# Designing a nanobody against a sponge cystatin

The target was cystatin-A-like isoform X1 from Dysidea avara, possibly a single domain of it.

Target sequence: MSGMSATAYGAWSEPKPATAETQDIAEKVKKAALEILKQEVFIEYKAIEYQDQVVAGMNFKIKVQTTPMVMIRDVGYAGIIQLDVYRNLQFEFNLTDATNLAQQPL

Starting nanobody, numbered sequentially rather than by an antibody scheme: QVQLVESGGGLVQAGGSLRLSCAASGITSSIIFMGWYRQAPGKERELVAGIIISSGNTYYADSVKGRFTISRDNAKNTVYLQMNSLKPEDTAVYYCAALDRRRLLGGYWGQGTQVTVSS

Modelled complex:
Amino acid sequence: MSGMSATAYGAWSEPKPATAETQDIAEKVKKAALEILKQEVFIEYKAIEYQDQVVAGMNFKIKVQTTPMVMIRDVGYAGIIQLDVYRNLQFEFNLTDATNLAQQPL
Amino acid sequence: QVQLVESGGGLVQAGGSLRLSCAASGITSSIIFMGWYRQAPGKERELVAGIIISSGNTYYADSVKGRFTISRDNAKNTVYLQMNSLKPEDTAVYYCAALDRRRLLGGYWGQGTQVTVSS
Repeated sequence: MSGMSATAYGAWSEPKPATAETQDIAEKVKKAALEILKQEVFIEYKAIEYQDQVVAGMNFKIKVQTTPMVMIRDVGYAGIIQLDVYRNLQFEFNLTDATNLAQQPL
Repeated sequence: QVQLVESGGGLVQAGGSLRLSCAASGITSSIIFMGWYRQAPGKERELVAGIIISSGNTYYADSVKGRFTISRDNAKNTVYLQMNSLKPEDTAVYYCAALDRRRLLGGYWGQGTQVTVSS
């Protein structure tokens, strides 16, 4: 296949609640996400919402709630990360980026 | 739920032609891509040709460019693969697949149709 996923054939969807399938995608790319974010482990790793975009395949933005190991003034914080994932036309999932979006009080 | 039915496979001499059909039925409103994949014995399944439903853009494997043509009948949710100048290395089971925006982990697949090209 020539012509990789960079060409968008549609707009990003509105945010949608995560499903069990969303969680499965997040699990497939979890090791790569730990590497990019320089973390050894996520205590909690729960997909909460996603957006998709039609390309040659599908792009996903997945928001994942993680439980950080950080206590600030006796308040535990949960992290929100974004996974940018590309599913090609061979049904292979690749993490293209992972970013910290926010930390929220537990 | 989507069902895919392929037809048109068979045995053909090298240099010959075949036309495959794939009809989609059921709830098809969220299908974003339809295409043909093939799998030869001992090899992994590979994409041969496909169409992005919203744009009509087509994709072809390098090994089939110029020889195979995919087309779609919008009214019937049917895609066709015209295979010309067939070679023995085109021998495989050909599967129709549909990608549905609501099914994130995989697509819908047909049962497959055998294409055999004799030298």

All structures and mutational effects described here were inferred from computational predictions, not measured.

## Trial 1: Positions 32, 33 and 103

Against the target, the binder carrying isoleucine 32 to aspartate, phenylalanine 33 to tyrosine and arginine 103 to lysine was predicted to perform far worse than the starting design. No reliable pose emerged. In CDR1, Ile32 had packed against target Val54 and Met58, and Phe33 against target Leu89. A charge on that nonpolar surface was plausibly costly, though the mutations were not separated.

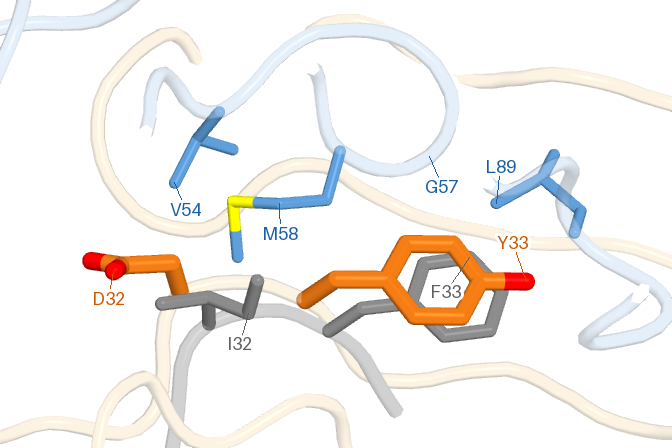
Isoleucine 32 to aspartate and phenylalanine 33 to tyrosine near target Val54, Met58 and Leu89, with old side chains gray, new ones orange and target residues blue. These views use one predicted model apiece and draw its polar contacts as dashes; the text goes by what most predictions agree on, which may be fewer bonds.

## Trial 2: Position 59

When tyrosine 59 to arginine was modeled in CDR2, the complex was greatly destabilized, and its arrangement became uncertain. Tyr59 had hydrogen-bonded to target Tyr9 and packed against it and target Ala56. A long, charged side chain probably suited this uncharged patch poorly.

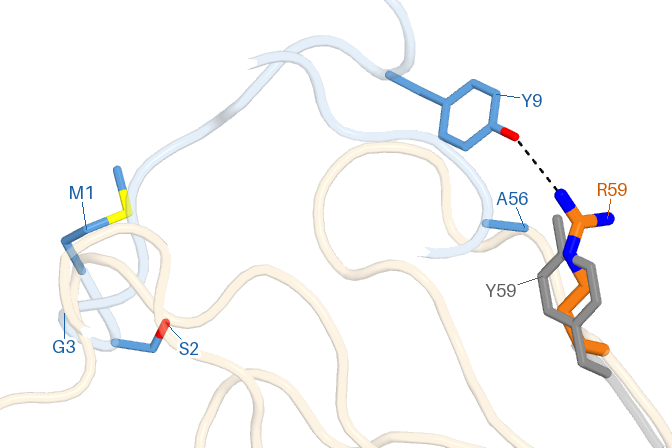
Tyrosine 59 to arginine near target Tyr9 and Ala56.

## Trial 3: Positions 59 and 103

In this binder, tyrosine 59 to serine with arginine 103 to lysine boosted predicted binding, giving a new running best. Ser59 traded the tyrosine's contacts for packing against target Met4. In CDR3, Lys103 made a backbone hydrogen bond with target Arg87, which Arg103 had only grazed, and binder Arg101 reached target Met58. Either mutation could have helped, but the ring at 59 was evidently dispensable.

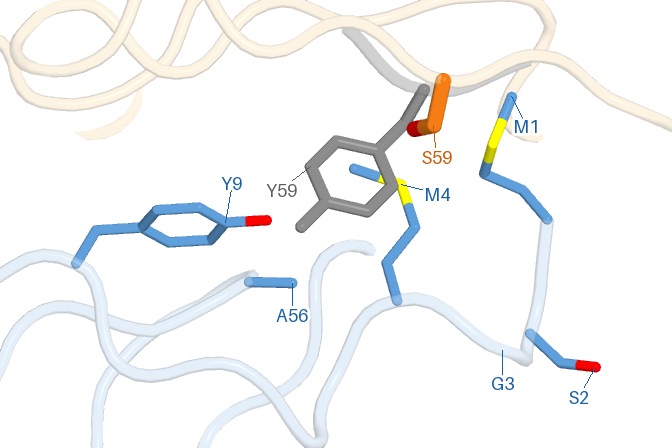
Tyrosine 59 to serine near target Met4, Tyr9 and Ala56.

## Trial 4: Positions 33, 99 and 106

The variant with phenylalanine 33 to leucine, leucine 99 to isoleucine and glycine 106 to arginine was predicted to perform far worse than the running best. The smaller Leu33 nearly lost target Leu89. In CDR3, Ile99 still packed on target Phe91, which Arg106 merely brushed. Other contacts with target Met58 and Tyr9 disappeared, suggesting a wider loosening.

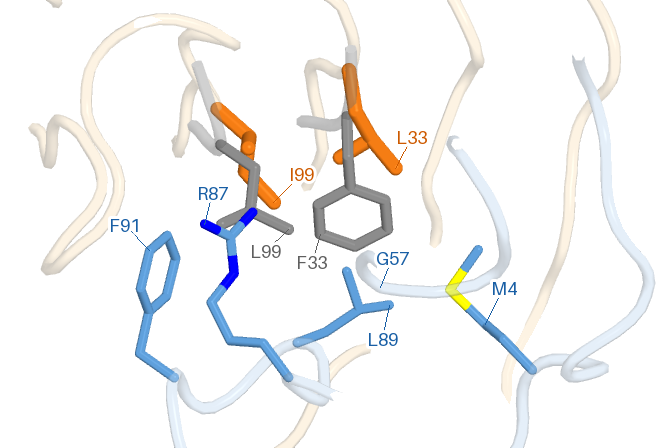
Leucine 99 to isoleucine and phenylalanine 33 to leucine near target Leu89 and Phe91.

## Trial 5: Positions 55, 59 and 99

When serine 55 to asparagine, serine 59 to tyrosine and leucine 99 to aspartate were modeled together, the complex was stabilized, and all three entered the running best. Asp99 kept the packing on target Phe91 and added a salt bridge to target Arg87, which leucine could not form. Asn55, like the serine, lay against target Tyr9, while the restored Tyr59 left target Met4 for Ala56 and Leu89. The charge pair was an attractive explanation, although it was not isolated.

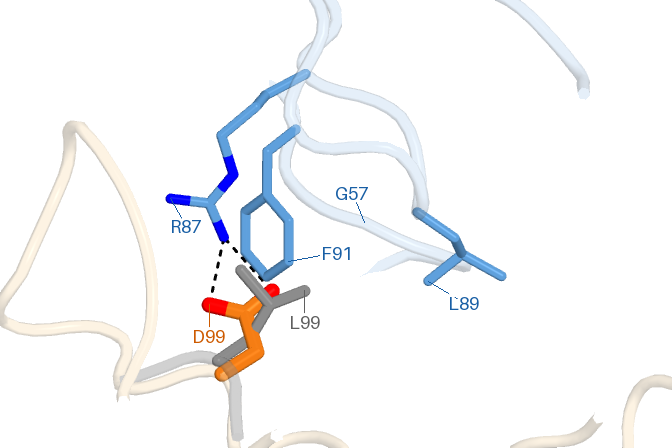
Leucine 99 to aspartate near target Arg87 and Phe91.

## Trial 6: Positions 99 and 101

Aspartate 99 to phenylalanine with arginine 101 to phenylalanine sharply reduced predicted binding, leaving no dependable pose. In CDR3, Arg101 had formed a salt bridge with target Asp52 and a hydrogen bond to its backbone, despite the like charge of target Lys16 nearby. Aromatic rings could replace neither this charge pair nor the one between Asp99 and target Arg87, which probably explained the loss.

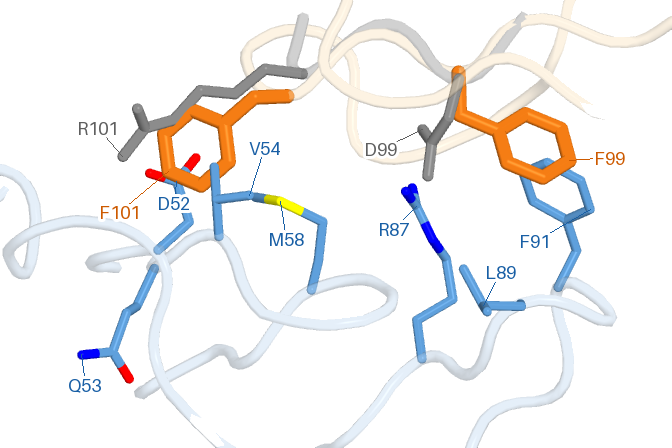
Arginine 101 to phenylalanine and aspartate 99 to phenylalanine, laid onto the earlier design's pose, near target Asp52 and Arg87.

## Trial 7: Positions 54, 101 and 104

The variant combining serine 54 to asparagine, arginine 101 to serine and leucine 104 to valine was predicted to fare far worse than the running best. It could not be placed with confidence. In CDR3, Leu104 had nestled among target Glu21, Ile25, Tyr50 and Phe60, between helix and sheet. Valine may have been too short for this site, and Ser101 lacked the charge to pair with target Asp52. Binder Ser54 had scarcely met the target.

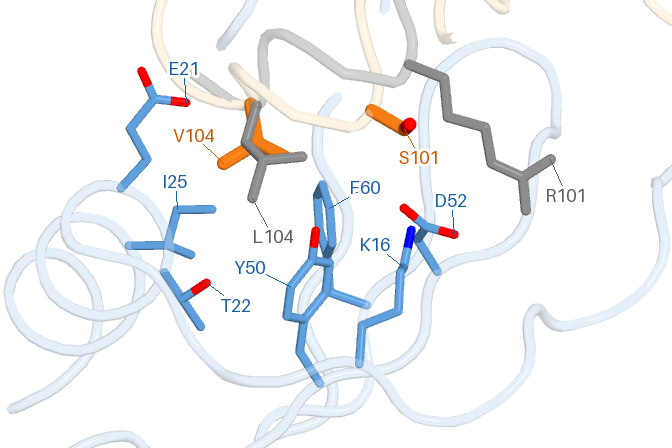
Leucine 104 to valine and arginine 101 to serine near target Ile25, Tyr50, Asp52 and Phe60.

## Trial 8: Position 107

When glycine 107 to proline was modeled in CDR3, the complex was stabilized, and the variant became the running best. Glycine had only skimmed target Phe91, whereas proline packed against it. Proline rings sit well on aromatic faces and restrict the backbone, so both packing and a stiffer loop may have contributed. The gain came despite binder Arg101 losing contact with target Met58.

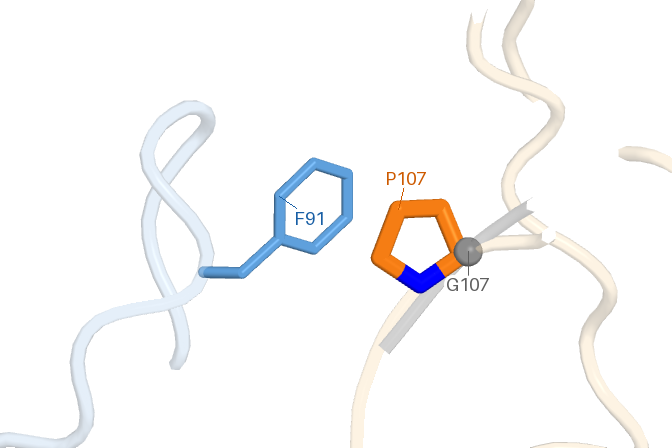
Glycine 107 to proline beside target Phe91.

## Trial 9: Positions 54, 99 and 103

Together, serine 54 to glycine, aspartate 99 to glycine and lysine 103 to phenylalanine greatly reduced predicted binding, and no convincing pose was found. Binder Ser54 and Lys103 had made only marginal contact in the running best. Suspicion therefore fell mainly on Gly99, which had no side chain to pair with target Arg87 or pack on target Phe91.

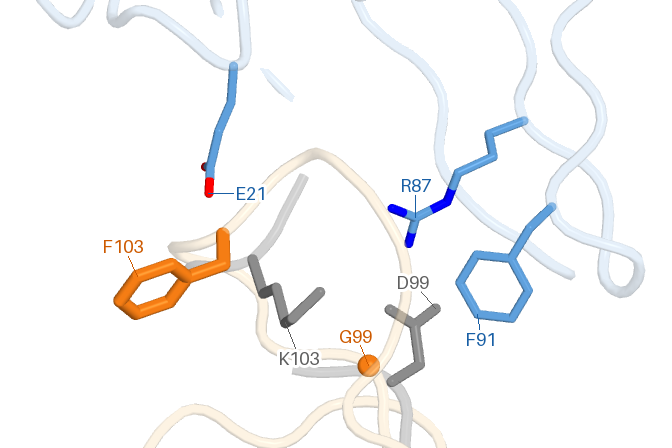
Aspartate 99 to glycine and lysine 103 to phenylalanine near target Glu21, Arg87 and Phe91.

## Trial 10: Positions 28 and 54

The variant with threonine 28 to isoleucine and serine 54 to glycine was predicted to perform on par with the running best, which was retained. In CDR1, Thr28 had lacked a steady partner, but Ile28 packed on target Gly3 and Met4. Binder Ile31, Met34 and Ile53 also met that methionine, while Gly54 stayed peripheral. These additions brought no net benefit, perhaps because the target's N-terminus was flexible.

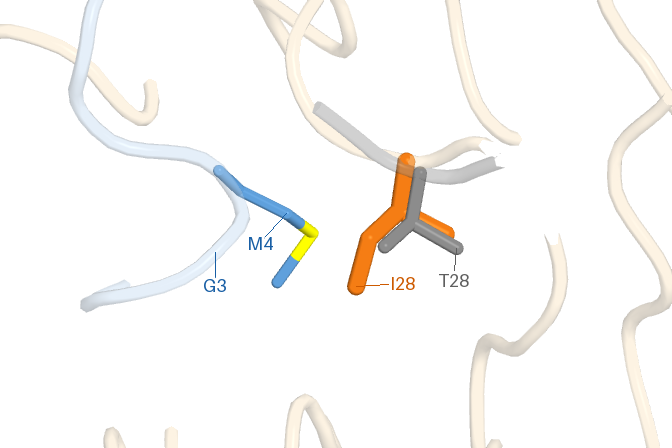
Threonine 28 to isoleucine near target Gly3 and Met4.

## Trial 11: Position 52

When isoleucine 52 to leucine was modeled in CDR2, the complex was essentially unaffected, and the mutation was not kept. The side chain shifted from target Tyr9 to target Val54, apparently exchanging one hydrophobic contact for another of similar value.

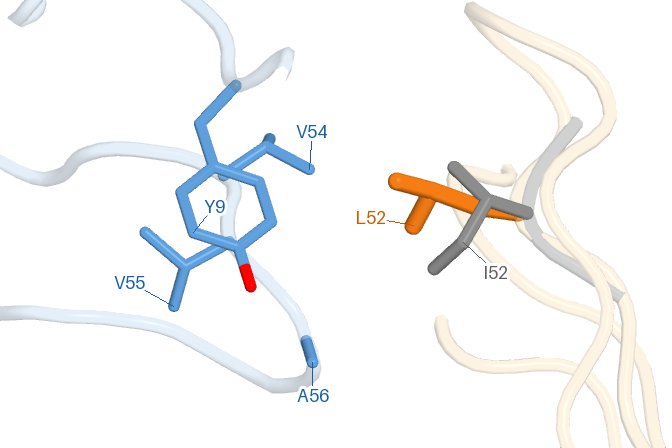
Isoleucine 52 to leucine near target Tyr9 and Val54.

## Trial 12: Positions 33, 99 and 105

In this binder, phenylalanine 33 to tyrosine, aspartate 99 to leucine and leucine 105 to valine sharply reduced predicted binding. Tyr33 kept target Leu89 and added target Phe91. In CDR3, Val105 retained its backbone hydrogen bond with target Glu21 but shifted its packing from target Asp24 to Ile25. Leu99 still touched target Phe91 but lost the salt bridge to Arg87. Earlier designs had tolerated Leu99, so the other mutations may have shared the cost.

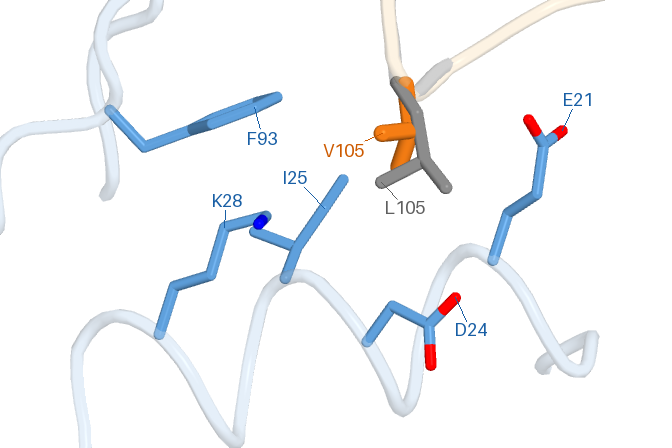
Leucine 105 to valine near target Glu21, Asp24 and Ile25.

## Trial 13: Position 102

The arginine 102 to lysine variant was predicted to perform about as well as the running best, which stayed unchanged. Both CDR3 side chains were positively charged and only grazed target Glu21, so the exchange probably mattered little. Binder Leu105 lost its backbone hydrogen bond with that glutamate without an evident penalty.

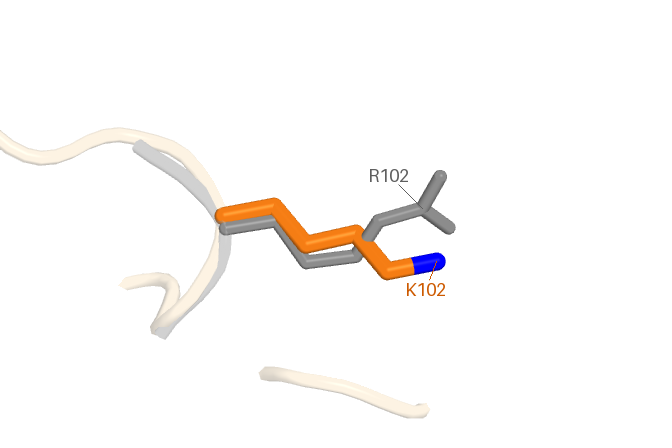
Arginine 102 to lysine, with no target residue close enough to be drawn.

## Trial 14: Positions 99 and 104

When aspartate 99 to valine and leucine 104 to asparagine were modeled, the complex was severely destabilized and had no trustworthy pose. Val99 could not pair with target Arg87, and Asn104 offered a polar amide to the hydrophobic site around target Ile25 and Phe60. Either mismatch could have been responsible.

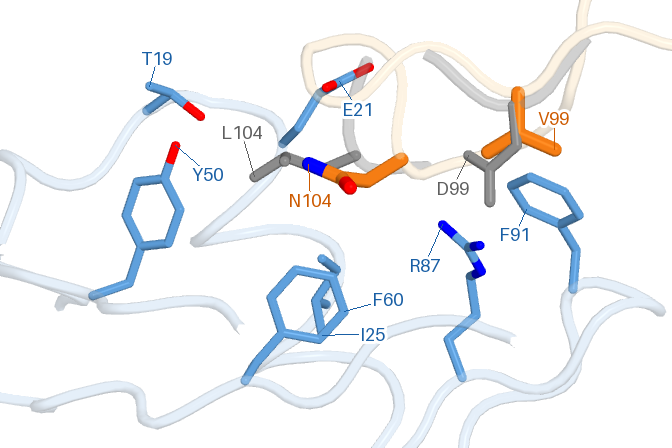
Leucine 104 to asparagine and aspartate 99 to valine near target Ile25, Phe60 and Arg87.

## Trial 15: Positions 32 and 102

Isoleucine 32 to serine with arginine 102 to isoleucine reduced predicted binding. The smaller Ser32 held on to target Val54 but lost Met58, while Ile102 remained at the fringe of target Glu21. Binder Arg101 also stopped packing on target Asp52. As in trial 1, a polar residue at 32 accompanied a decline, suggesting a preference for hydrophobic bulk.

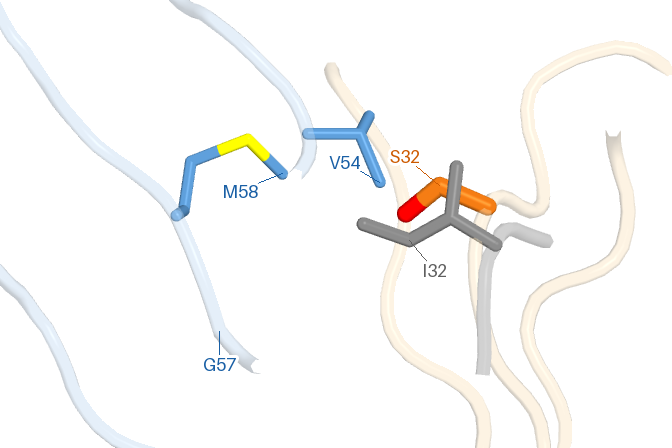
Isoleucine 32 to serine near target Val54 and Met58.

## Trial 16: Positions 104 and 105

The variant with leucine 104 to phenylalanine and leucine 105 to lysine was predicted to perform far worse than the running best. Phe104 kept the leucine's contacts and added target Thr22. Lys105 formed a salt bridge with target Asp24 but lost its packing and backbone hydrogen bond with target Glu21. The contacts did not readily explain so large a drop, though the ring may have crowded its site.

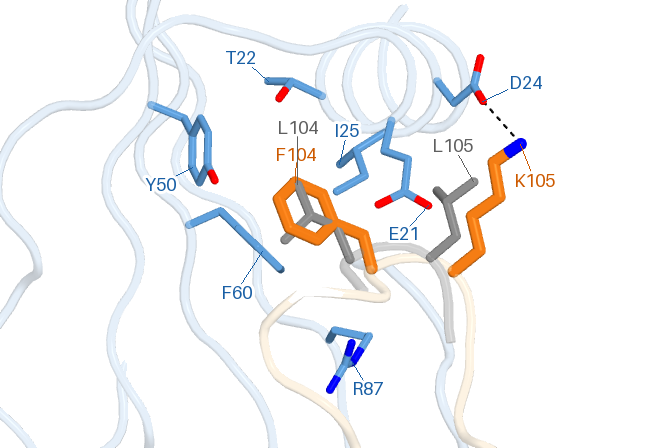
Leucine 104 to phenylalanine and leucine 105 to lysine near target Glu21, Thr22, Asp24 and Phe60.

## Trial 17: Position 59

When tyrosine 59 to phenylalanine was modeled, the complex was about as stable as before, so tyrosine was kept. Tyr59 had hydrogen-bonded to target Tyr9 and packed on target Ala56 and Leu89. Phe59 lacked the hydroxyl and packed on target Met4, Tyr9 and Ala56. The hydrogen bond thus seemed optional, and of the residues tried here only the charged one was poorly tolerated.

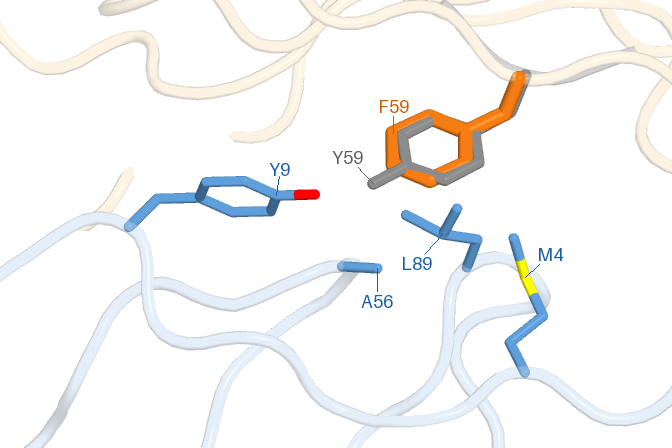
Tyrosine 59 to phenylalanine near target Met4, Tyr9, Ala56 and Leu89.

## Trial 18: Positions 101 and 107

In this binder, arginine 101 to asparagine with proline 107 to isoleucine greatly reduced predicted binding. Short, neutral Asn101 hardly reached target Asp52, losing the salt bridge and hydrogen bond. Ile107 still packed on target Phe91, but binder framework residues Tyr37 and Trp109 no longer did. Both regions probably suffered.

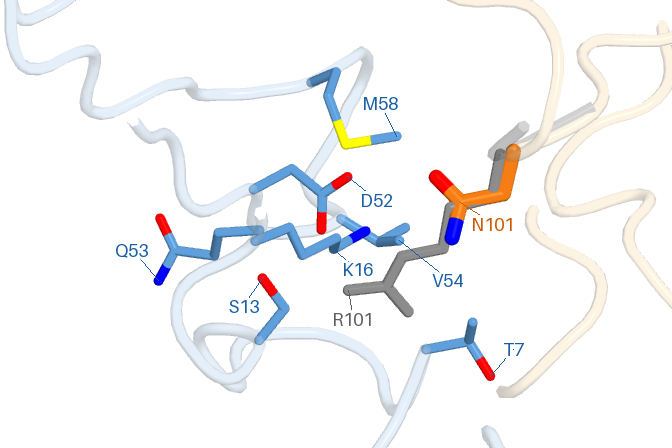
Arginine 101 to asparagine near target Lys16, Asp52 and Met58.

## Trial 19: Positions 102 and 107

The variant with arginine 102 to tyrosine and proline 107 to leucine was predicted to perform worse than the running best. Tyr102 made only glancing contact with target Lys16 and Glu21. Leu107 packed on target Phe91, and again binder Tyr37 and Trp109 lost that ring. The repeated pattern suggested that compact proline let the framework share Phe91, whereas bulkier residues displaced it.

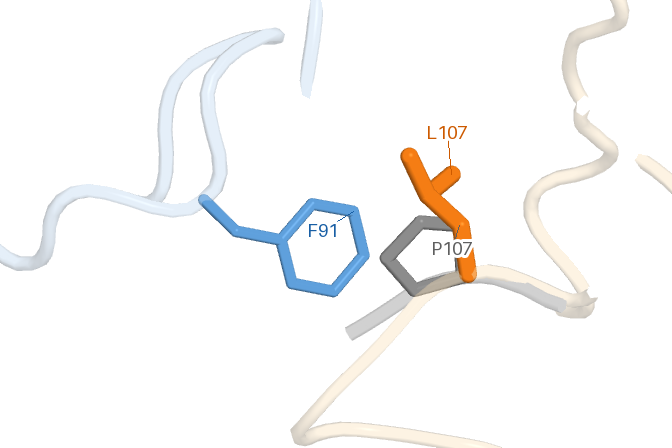
Proline 107 to leucine beside target Phe91.

## The resulting design

The overall best came from trial 8. It differed from the start by serine 55 to asparagine, leucine 99 to aspartate, arginine 103 to lysine and glycine 107 to proline. It was predicted to bind far better than the starting design, with a confidently modeled interface.

Final sequence: QVQLVESGGGLVQAGGSLRLSCAASGITSSIIFMGWYRQAPGKERELVAGIIISNGNTYYADSVKGRFTISRDNAKNTVYLQMNSLKPEDTAVYYCAADDRRKLLGPYWGQGTQVTVSS

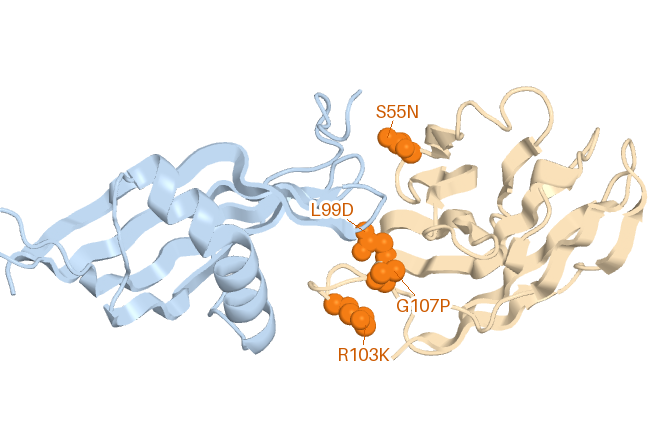
The whole final complex, with the target pale blue, the binder pale orange and side chains that differ from the start as orange spheres.

## What the target wants from a binder

The predictions favored complementary charges in CDR3: binder Asp99 against target Arg87, and binder Arg101 against target Asp52. They also favored leucine at 104, between the target's helix and sheet, with Leu105 lying along the helix. Every variant that gave up one of these residues fared far worse, although each carried other mutations.

Around the target's Leu89 and Phe91 loop and strand, the models favored binder Phe33 and Pro107, supported by framework Tyr37, Leu47 and Trp109. Proline was the only improvement shown by a single mutation. Hydrophobic Ile32 suited target Val54 and Met58, while CDR2 was more permissive, accepting isoleucine or leucine at 52 and several uncharged residues at 59.

The predictions argued against arginine at 59 and, less directly, against polar residues at 32, bulky residues at 107 and changes in size or polarity at 104. Extra contact with the target's N-terminus brought no clear predicted gain.